# Substitutions in a minibinder against glutaredoxin

The target, glutaredoxin from Desulfobacterales: MKQSVTIYGKDKCPFTRAAVDALREKGDEVVYIDVLKSEEMMDKMLSISGGGRKIPVIVADGEVSVGWQGKT

The starting design, an 86-residue minibinder: SGPYVDIEVLGEKRYIASAKFRDENNKKYKDYILVMLMELDKNGEIKYIDVKAFDEKGNEISFNDIDASDDFDIIYDRFEEYLESQ

Co-folded model of the target and the binder:
């Protein structure tokens, strides 16, 4: 089953990369947002995560999670 | 700045980069080693990264027990410098 997923993170984070790769391989539609390229996107991530800076922040089906397989 | 990052060539487009880090505020592991396996695609871009963490005795440790979020940047940046120097 395909999902629409938004992932906030950065290229240098291996867990961000792992999440994007895994979900795309599963067939999900992944929108990746590099929070280092935009203060607006960083601020949006912080609003979604409740102020935490740990990444990746993954939004799927209206649910927010932090980390990939428990890893940040 | 930061720790010495060791880079080892494993084969064509495959590399290991490793460094020792110290976190005085960590109660469980004050010293740990990060090891990043990197594989490049045909265009020289990083295609795959795998990471592991170890204590000083070489035992694998959980990323839940350390805060490595800024440490990955240090290794990644040094690796890119290495690639540019080739």
């Amino acid at each position: 089953m395909k999902q629409s997923v938004t992932i906030y993170g950065k290229d240098k984070c291996p867990f961000t990369r792992a999440a994007v790769d895994a979900l795309r391989e599963k067939g999900d539609e992944v929108v990746y947002i590099d929070v280092l390229k935009s203060e607006e996107m960083m601020d949006k991530m912080l609003s979604i995560s409740g102020g935490g800076r740990k990444i990746p922040v993954i939004v799927a089906d209206g649910e927010v999670s932090v980390g990939w397989q428990g890893k940040t | 700045s930061g720790p010495y990052v060791d880079i080892e060539v494993l084969g064509e487009k495959r590399y290991i980069a490793s460094a020792k880090f110290r976190d005085e505020n960590n109660k469980k592991y004050k010293d740990y080693i990060l090891v990043m396996l990197m594989e490049l695609d045909k265009n020289g871009e990083i295609k795959y990264i795998d990471v592991k963490a170890f204590d000083e005795k070489g035992n694998e440790i959980s990323f839940n027990d350390i805060d490595a979020s800024d440490d990955f940047d240090i290794i990644y940046d040094r690796f890119e410098e290495y690639l540019e120097s080739q």

The site on the target comprises Lys10 on a strand, Pro14, Phe15 and Arg17 in a helix, and the loop residues Asp11, Lys12, Cys13, Ile55, Gly70, Lys71 and Thr72. All structures and binding outcomes here are predicted, not measured.

Each design is made from the running best, initially the starting design, and its substitutions carry forward only if it ranks higher.

## Ile46Asp/Ile49Glu/Tyr76Asp

What do the three acidic side chains of Ile46Asp/Ile49Glu/Tyr76Asp do? Predicted binding is reduced. Binder positions 46 and 49 lie on strand 4, and 76 on helix 1. Neither this design nor the start is placed reliably on the target, so contacts cannot explain the result.

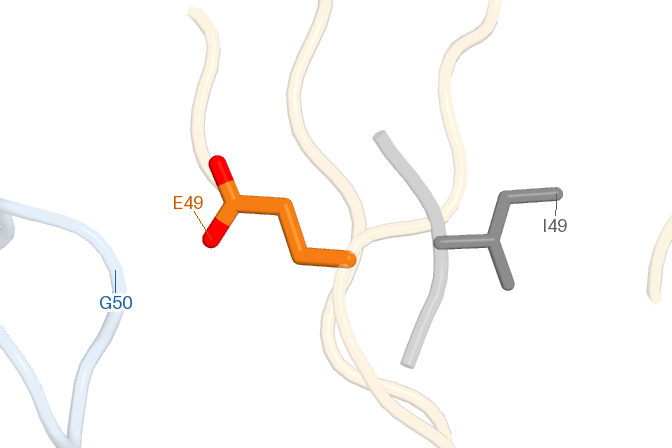
Ile49Glu near target Gly50, with the old binder laid onto the new pose; the old side chain is gray, the new one orange and the target blue. Here and below, any dashes link polar atoms that lie close in one sampled model; the text counts only contacts that most of the models share.

## Phe63Met

How does Phe63Met, in a binder loop, fare? It ranks lower. A flexible chain replaces an aromatic ring, but the pose remains too uncertain to interpret.

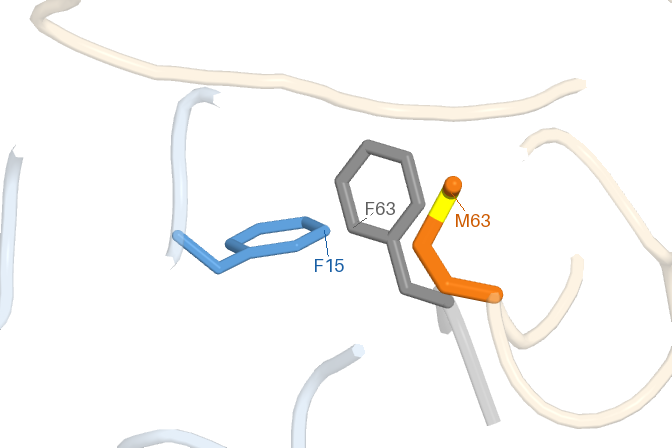
Phe63Met beside target Phe15.

## Phe72Tyr

Does Phe72Tyr, which adds a hydroxyl on helix 1, make a difference? Predicted binding is essentially unchanged, and the binder still has no dependable placement.

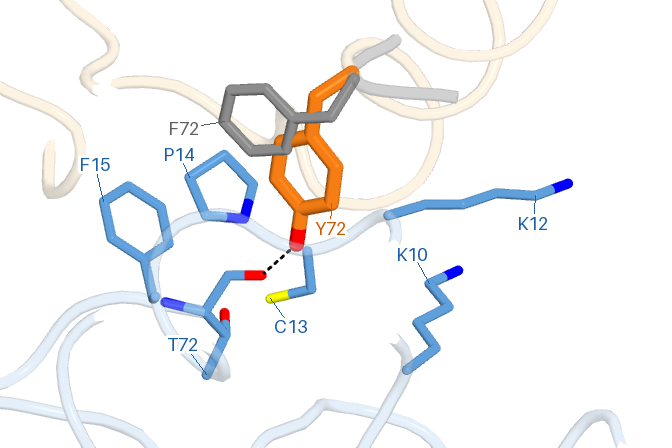
Phe72Tyr with target Cys13, Pro14, Phe15 and Thr72.

## Ile46Trp

What comes of Ile46Trp, a bulky ring on strand 4? The design ranks about the same, again without a trustworthy pose. The start remains the running best.

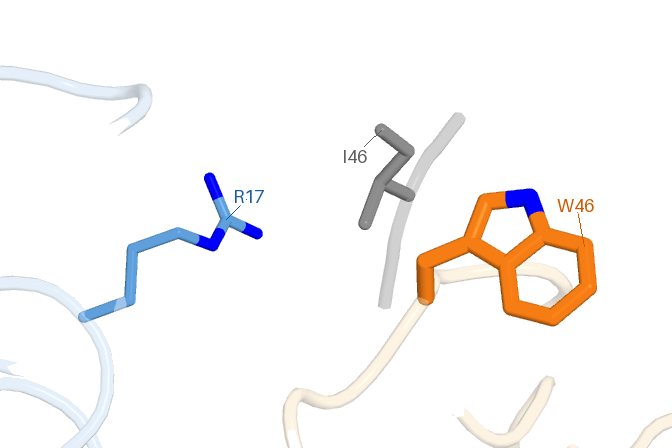
Ile46Trp beside target Arg17.

## Tyr48Phe/Asn64Gln/Ser69Gln

What happens with Tyr48Phe/Asn64Gln/Ser69Gln? Predicted binding is greatly improved, and this becomes the running best.

The binder now adopts a well-defined pose. Phe48 on strand 4 rests against target Pro14 and Arg17, while Gln64, in a loop, hydrogen-bonds to the backbone of target Gly70. Gln69 on helix 1 hydrogen-bonds to target Lys10 through both backbone and side chain, and lies against target Lys10, Cys13 and Ile55. Longer amides may reach their partners more easily, and a less polar ring may suit proline, but no single substitution can take the credit.

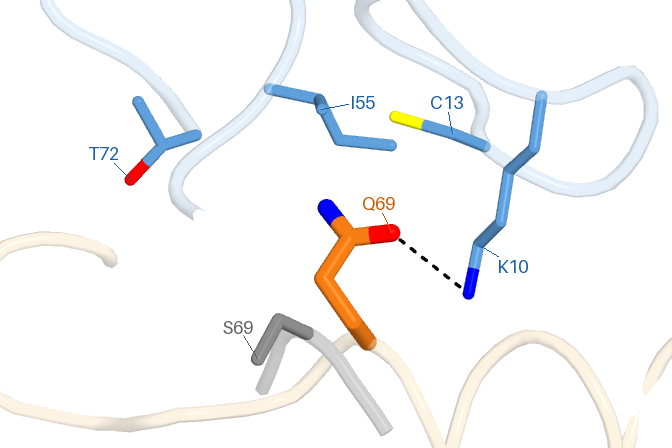
Ser69Gln among target Lys10, Cys13, Ile55 and Thr72.

## Phe72Tyr in the new background

What does Phe72Tyr do in this running best? The predicted effect is positive, and it is kept. The ring still sits against target Pro14 and Phe15, but now also touches target Thr72 and hydrogen-bonds to its backbone. The same substitution is neutral in the starting design, which suggests that the hydroxyl helps only when the pose offers it a partner.

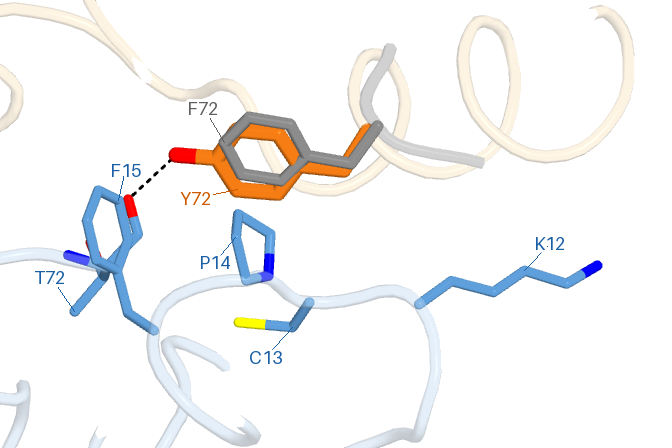
Phe72Tyr with target Pro14, Phe15 and Thr72.

## Phe48Gln

How does Phe48Gln, an amide in place of a ring, compare? Predicted binding is about unchanged, so Phe48 stays. The ring contacts target Pro14 and Arg17, whereas glutamine only grazes Arg17. Binder Ile49 takes up contact with both, which may compensate.

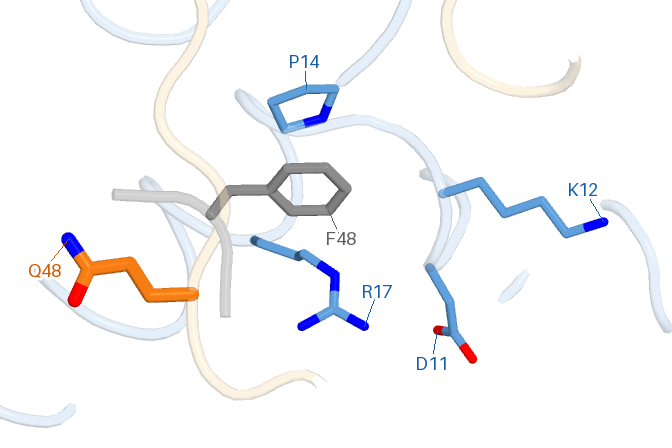
Phe48Gln near target Lys12, Pro14 and Arg17.

## Ala17Leu

What is the effect of Ala17Leu on binder strand 2? It ranks higher and joins the running best. Neither side chain makes lasting contact with the target, so contacts at this position do not explain the gain. The larger hydrophobic residue might support the binder's own fold.

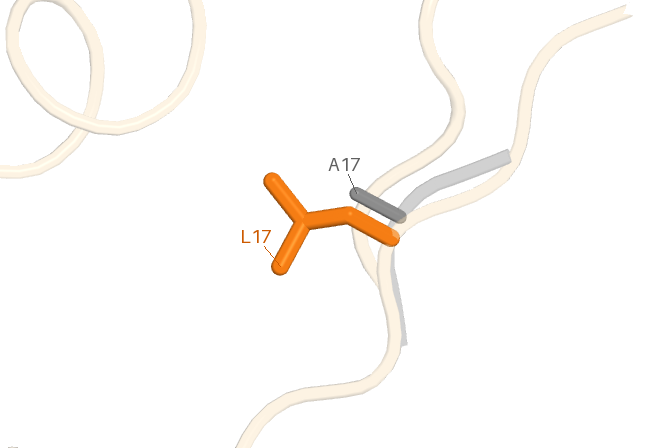
Ala17Leu, with no target residue close enough to be drawn.

## Phe48Leu

How does Phe48Leu, hydrophobic but not aromatic, perform? Predicted binding is sharply reduced. In the running best, Phe48 spans target Lys12, Pro14 and Arg17. Leucine misses Arg17, and binder Tyr72 loses its contacts with target Cys13 and Phe15. Unlike with glutamine, tried before Ala17Leu, binder Ile49 does not fill in, which may account for the difference.

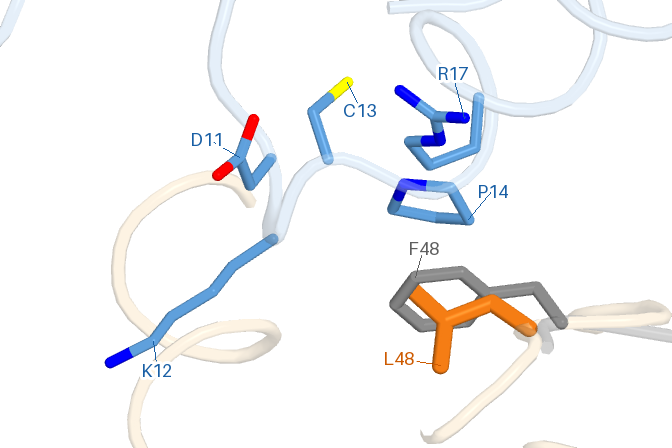
Phe48Leu with target Lys12, Cys13, Pro14 and Arg17.

## Gln64Tyr

What does Gln64Tyr do in the binder loop? It is disfavored by the calculation. The hydrogen bond to the backbone of target Gly70 gives way to one with the backbone of target Gln69, and tyrosine leans on Gly70 instead. The slimmer amide may fit this target loop better.

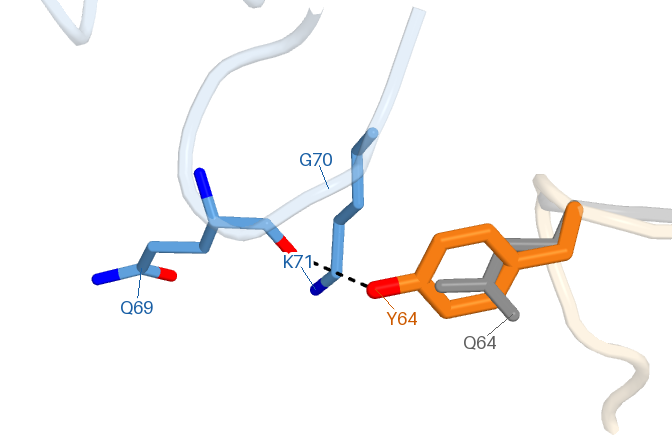
Gln64Tyr beside target Gln69, Gly70 and Lys71.

## Ile46Gln/Phe48Leu/Val51Phe

Where does Ile46Gln/Phe48Leu/Val51Phe, all on strand 4, rank? It ranks far lower. Gln46 bonds to target Arg17 through its side chain, where Ile46 uses its backbone. Leu48 retains only target Pro14, and Phe51 meets target Pro14 and Phe15 as valine does.

New contacts, including a salt bridge from binder Lys47 to target Asp21, do not rescue the design. Phe48Leu is strongly disfavored alone, so the other two substitutions cannot be judged.

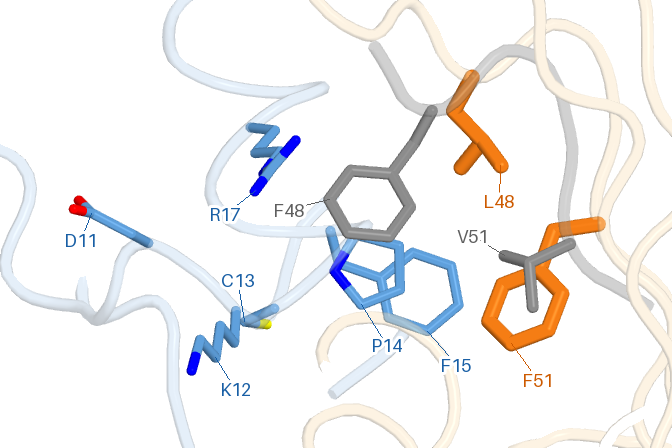
Phe48Leu/Val51Phe with target Lys12, Pro14, Phe15 and Arg17.

## Phe63Tyr

What does the extra hydroxyl of Phe63Tyr bring? The predicted effect is strongly negative. Either ring lies against target Phe15 and Lys71, but binder Gln64 loses its bond to target Gly70, and binder Tyr72 parts from target Cys13. Binder Met36 newly touches target Pro14. The hydroxyl may nudge the loop and shift the wider interface.

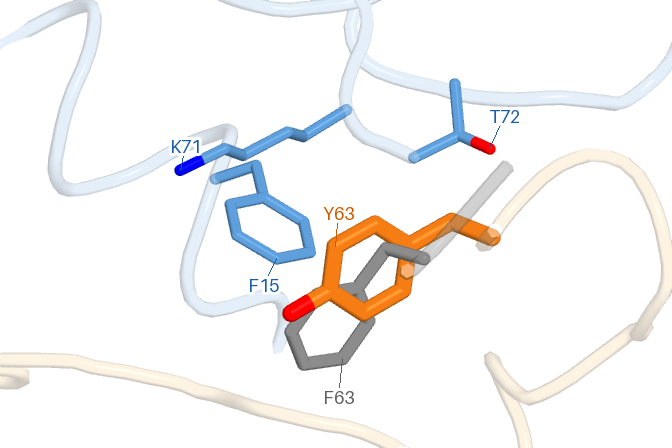
Phe63Tyr near target Phe15, Lys71 and Thr72.

## Phe48Tyr/Gln69Met/Asp73Glu

How does Phe48Tyr/Gln69Met/Asp73Glu turn out? Predicted binding is greatly reduced. Tyr48 touches target Pro14 and Ala18, giving up Lys12 and Arg17. Met69 lacks glutamine's hydrogen bonds to target Lys10 and settles against target Arg53, Lys54 and Ile55. Glu73, on helix 1, preserves aspartate's salt bridge to target Lys10 and contact with Lys12.

Binder Gln64 and Tyr72 again let go of target Gly70 and Cys13, respectively. Lost hydrogen bonds are a plausible cause, though the substitutions are not separated.

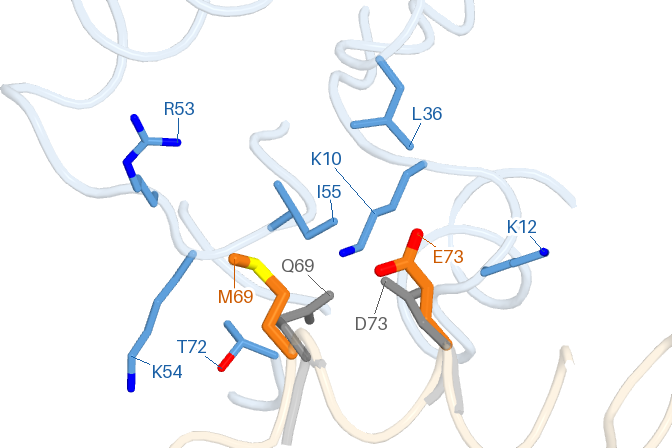
Gln69Met/Asp73Glu among target Lys10, Lys12, Arg53, Lys54 and Ile55.

## Tyr76Gln

What follows from Tyr76Gln on helix 1? The calculation strongly disfavors it. Both residues contact target Lys12, yet binder Gln64 loses target Gly70 and binder Tyr72 loses target Cys13. A broad ring against the lysine's hydrocarbon chain may steady the pose better than an amide does.

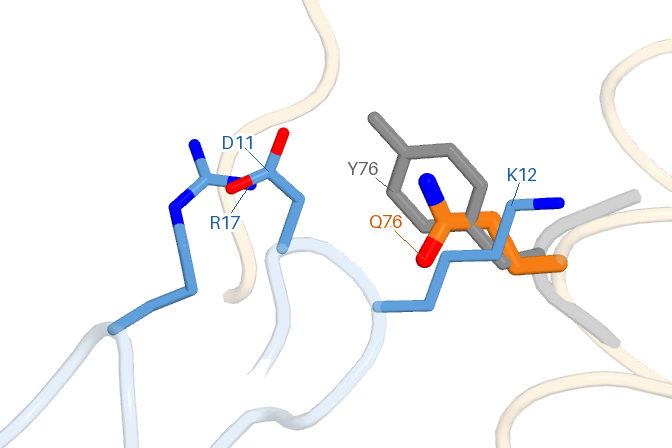
Tyr76Gln beside target Asp11, Lys12 and Arg17.

## Gln69Glu

How does binder Gln69Glu, a negative charge beside target Lys10, fare? It ranks much lower. The backbone hydrogen bond to Lys10 survives, but the side-chain bond and the contacts with target Cys13 and Ile55 disappear, and no salt bridge replaces them. Binder Tyr72 also loses Cys13. This partly nonpolar spot probably suits a neutral amide better than a carboxylate, which is costly to remove from water.

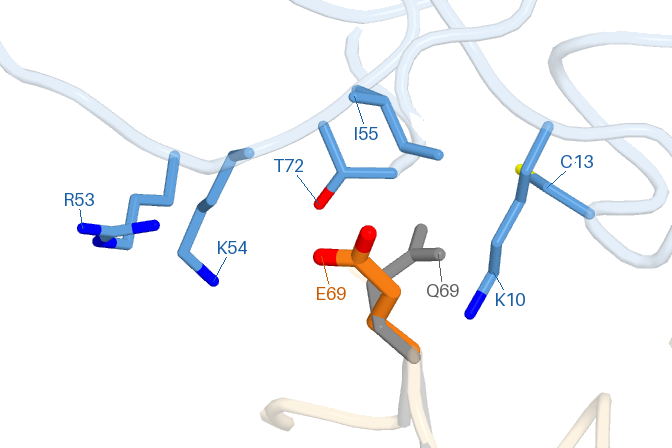
Gln69Glu with target Lys10, Cys13 and Ile55.

## Phe48Val

What about the short, branched side chain of Phe48Val? Predicted binding is reduced. Valine reaches target Pro14 but not Lys12 or Arg17, and binder Gln64 loses its bond to target Gly70. A new salt bridge from binder Glu80 to target Lys12 apparently does not make up the difference.

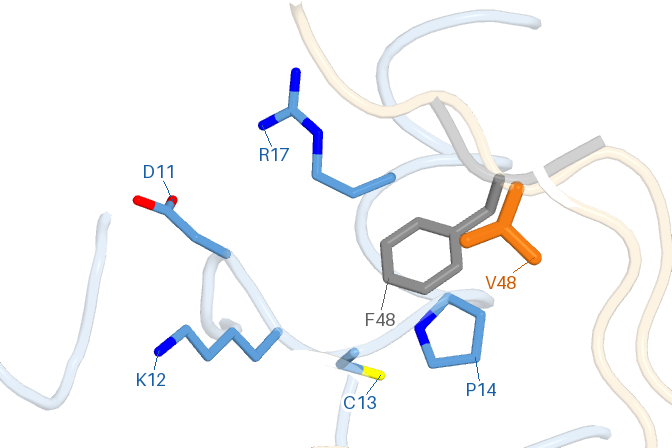
Phe48Val near target Lys12, Pro14 and Arg17.

## Phe48His

How does Phe48His, a smaller and polar ring, compare? Its predicted effect is strongly negative. Histidine touches target Pro14 and hydrogen-bonds to its backbone, but leaves Lys12 and Arg17. Binder Glu80 again pairs with target Lys12, while binder Tyr72 loses target Cys13. Covering this patch seems to matter more than adding a hydrogen bond.

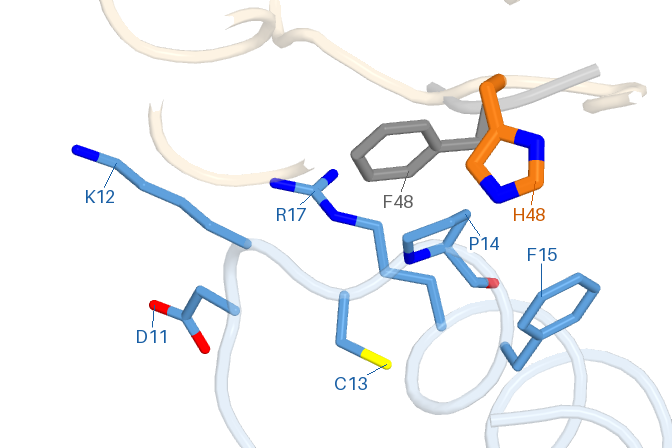
Phe48His with target Lys12, Pro14, Phe15 and Arg17.

## The overall best design

The best design carries Ala17Leu/Tyr48Phe/Asn64Gln/Ser69Gln/Phe72Tyr. It ranks far higher than the start, and its interface is predicted with confidence.

Its sequence: SGPYVDIEVLGEKRYILSAKFRDENNKKYKDYILVMLMELDKNGEIKFIDVKAFDEKGNEISFQDIDAQDDYDIIYDRFEEYLESQ

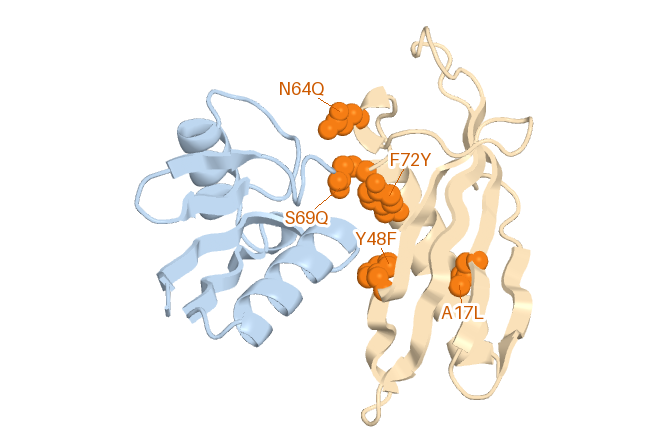
The final complex, with the target pale blue, the binder pale orange and the side chains that differ from the start as orange spheres.

## What this target wants from a binder

The predictions favor hydrophobic, mostly aromatic cover over target Pro14 and Phe15, supplied by binder Phe48, Val51, Phe63 and Tyr72. Around it, they favor neutral hydrogen-bonding groups: binder Gln69 to target Lys10, and binder Gln64 and Tyr72 to the target backbone at Gly70 and Thr72. The backbone of binder Ile46 also bonds to target Arg17.

On helix 1, binder Asp73 and Asp77 form modelled salt bridges with target Lys10 and Lys12, respectively, and the ring of binder Tyr76 lies against Lys12. Away from the interface, leucine is favored over alanine at binder position 17.

The predictions disfavor tyrosine at binder positions 63 and 64, glutamate at 69 and glutamine at 76. At 48 they disfavor leucine, valine and histidine, while glutamine is tolerated in an earlier background where Ile49 takes over the contacts. An added hydroxyl, an opposite charge or an extra contact is not favored in itself: several disfavored designs gain a contact between binder Met36 and target Pro14 while losing others.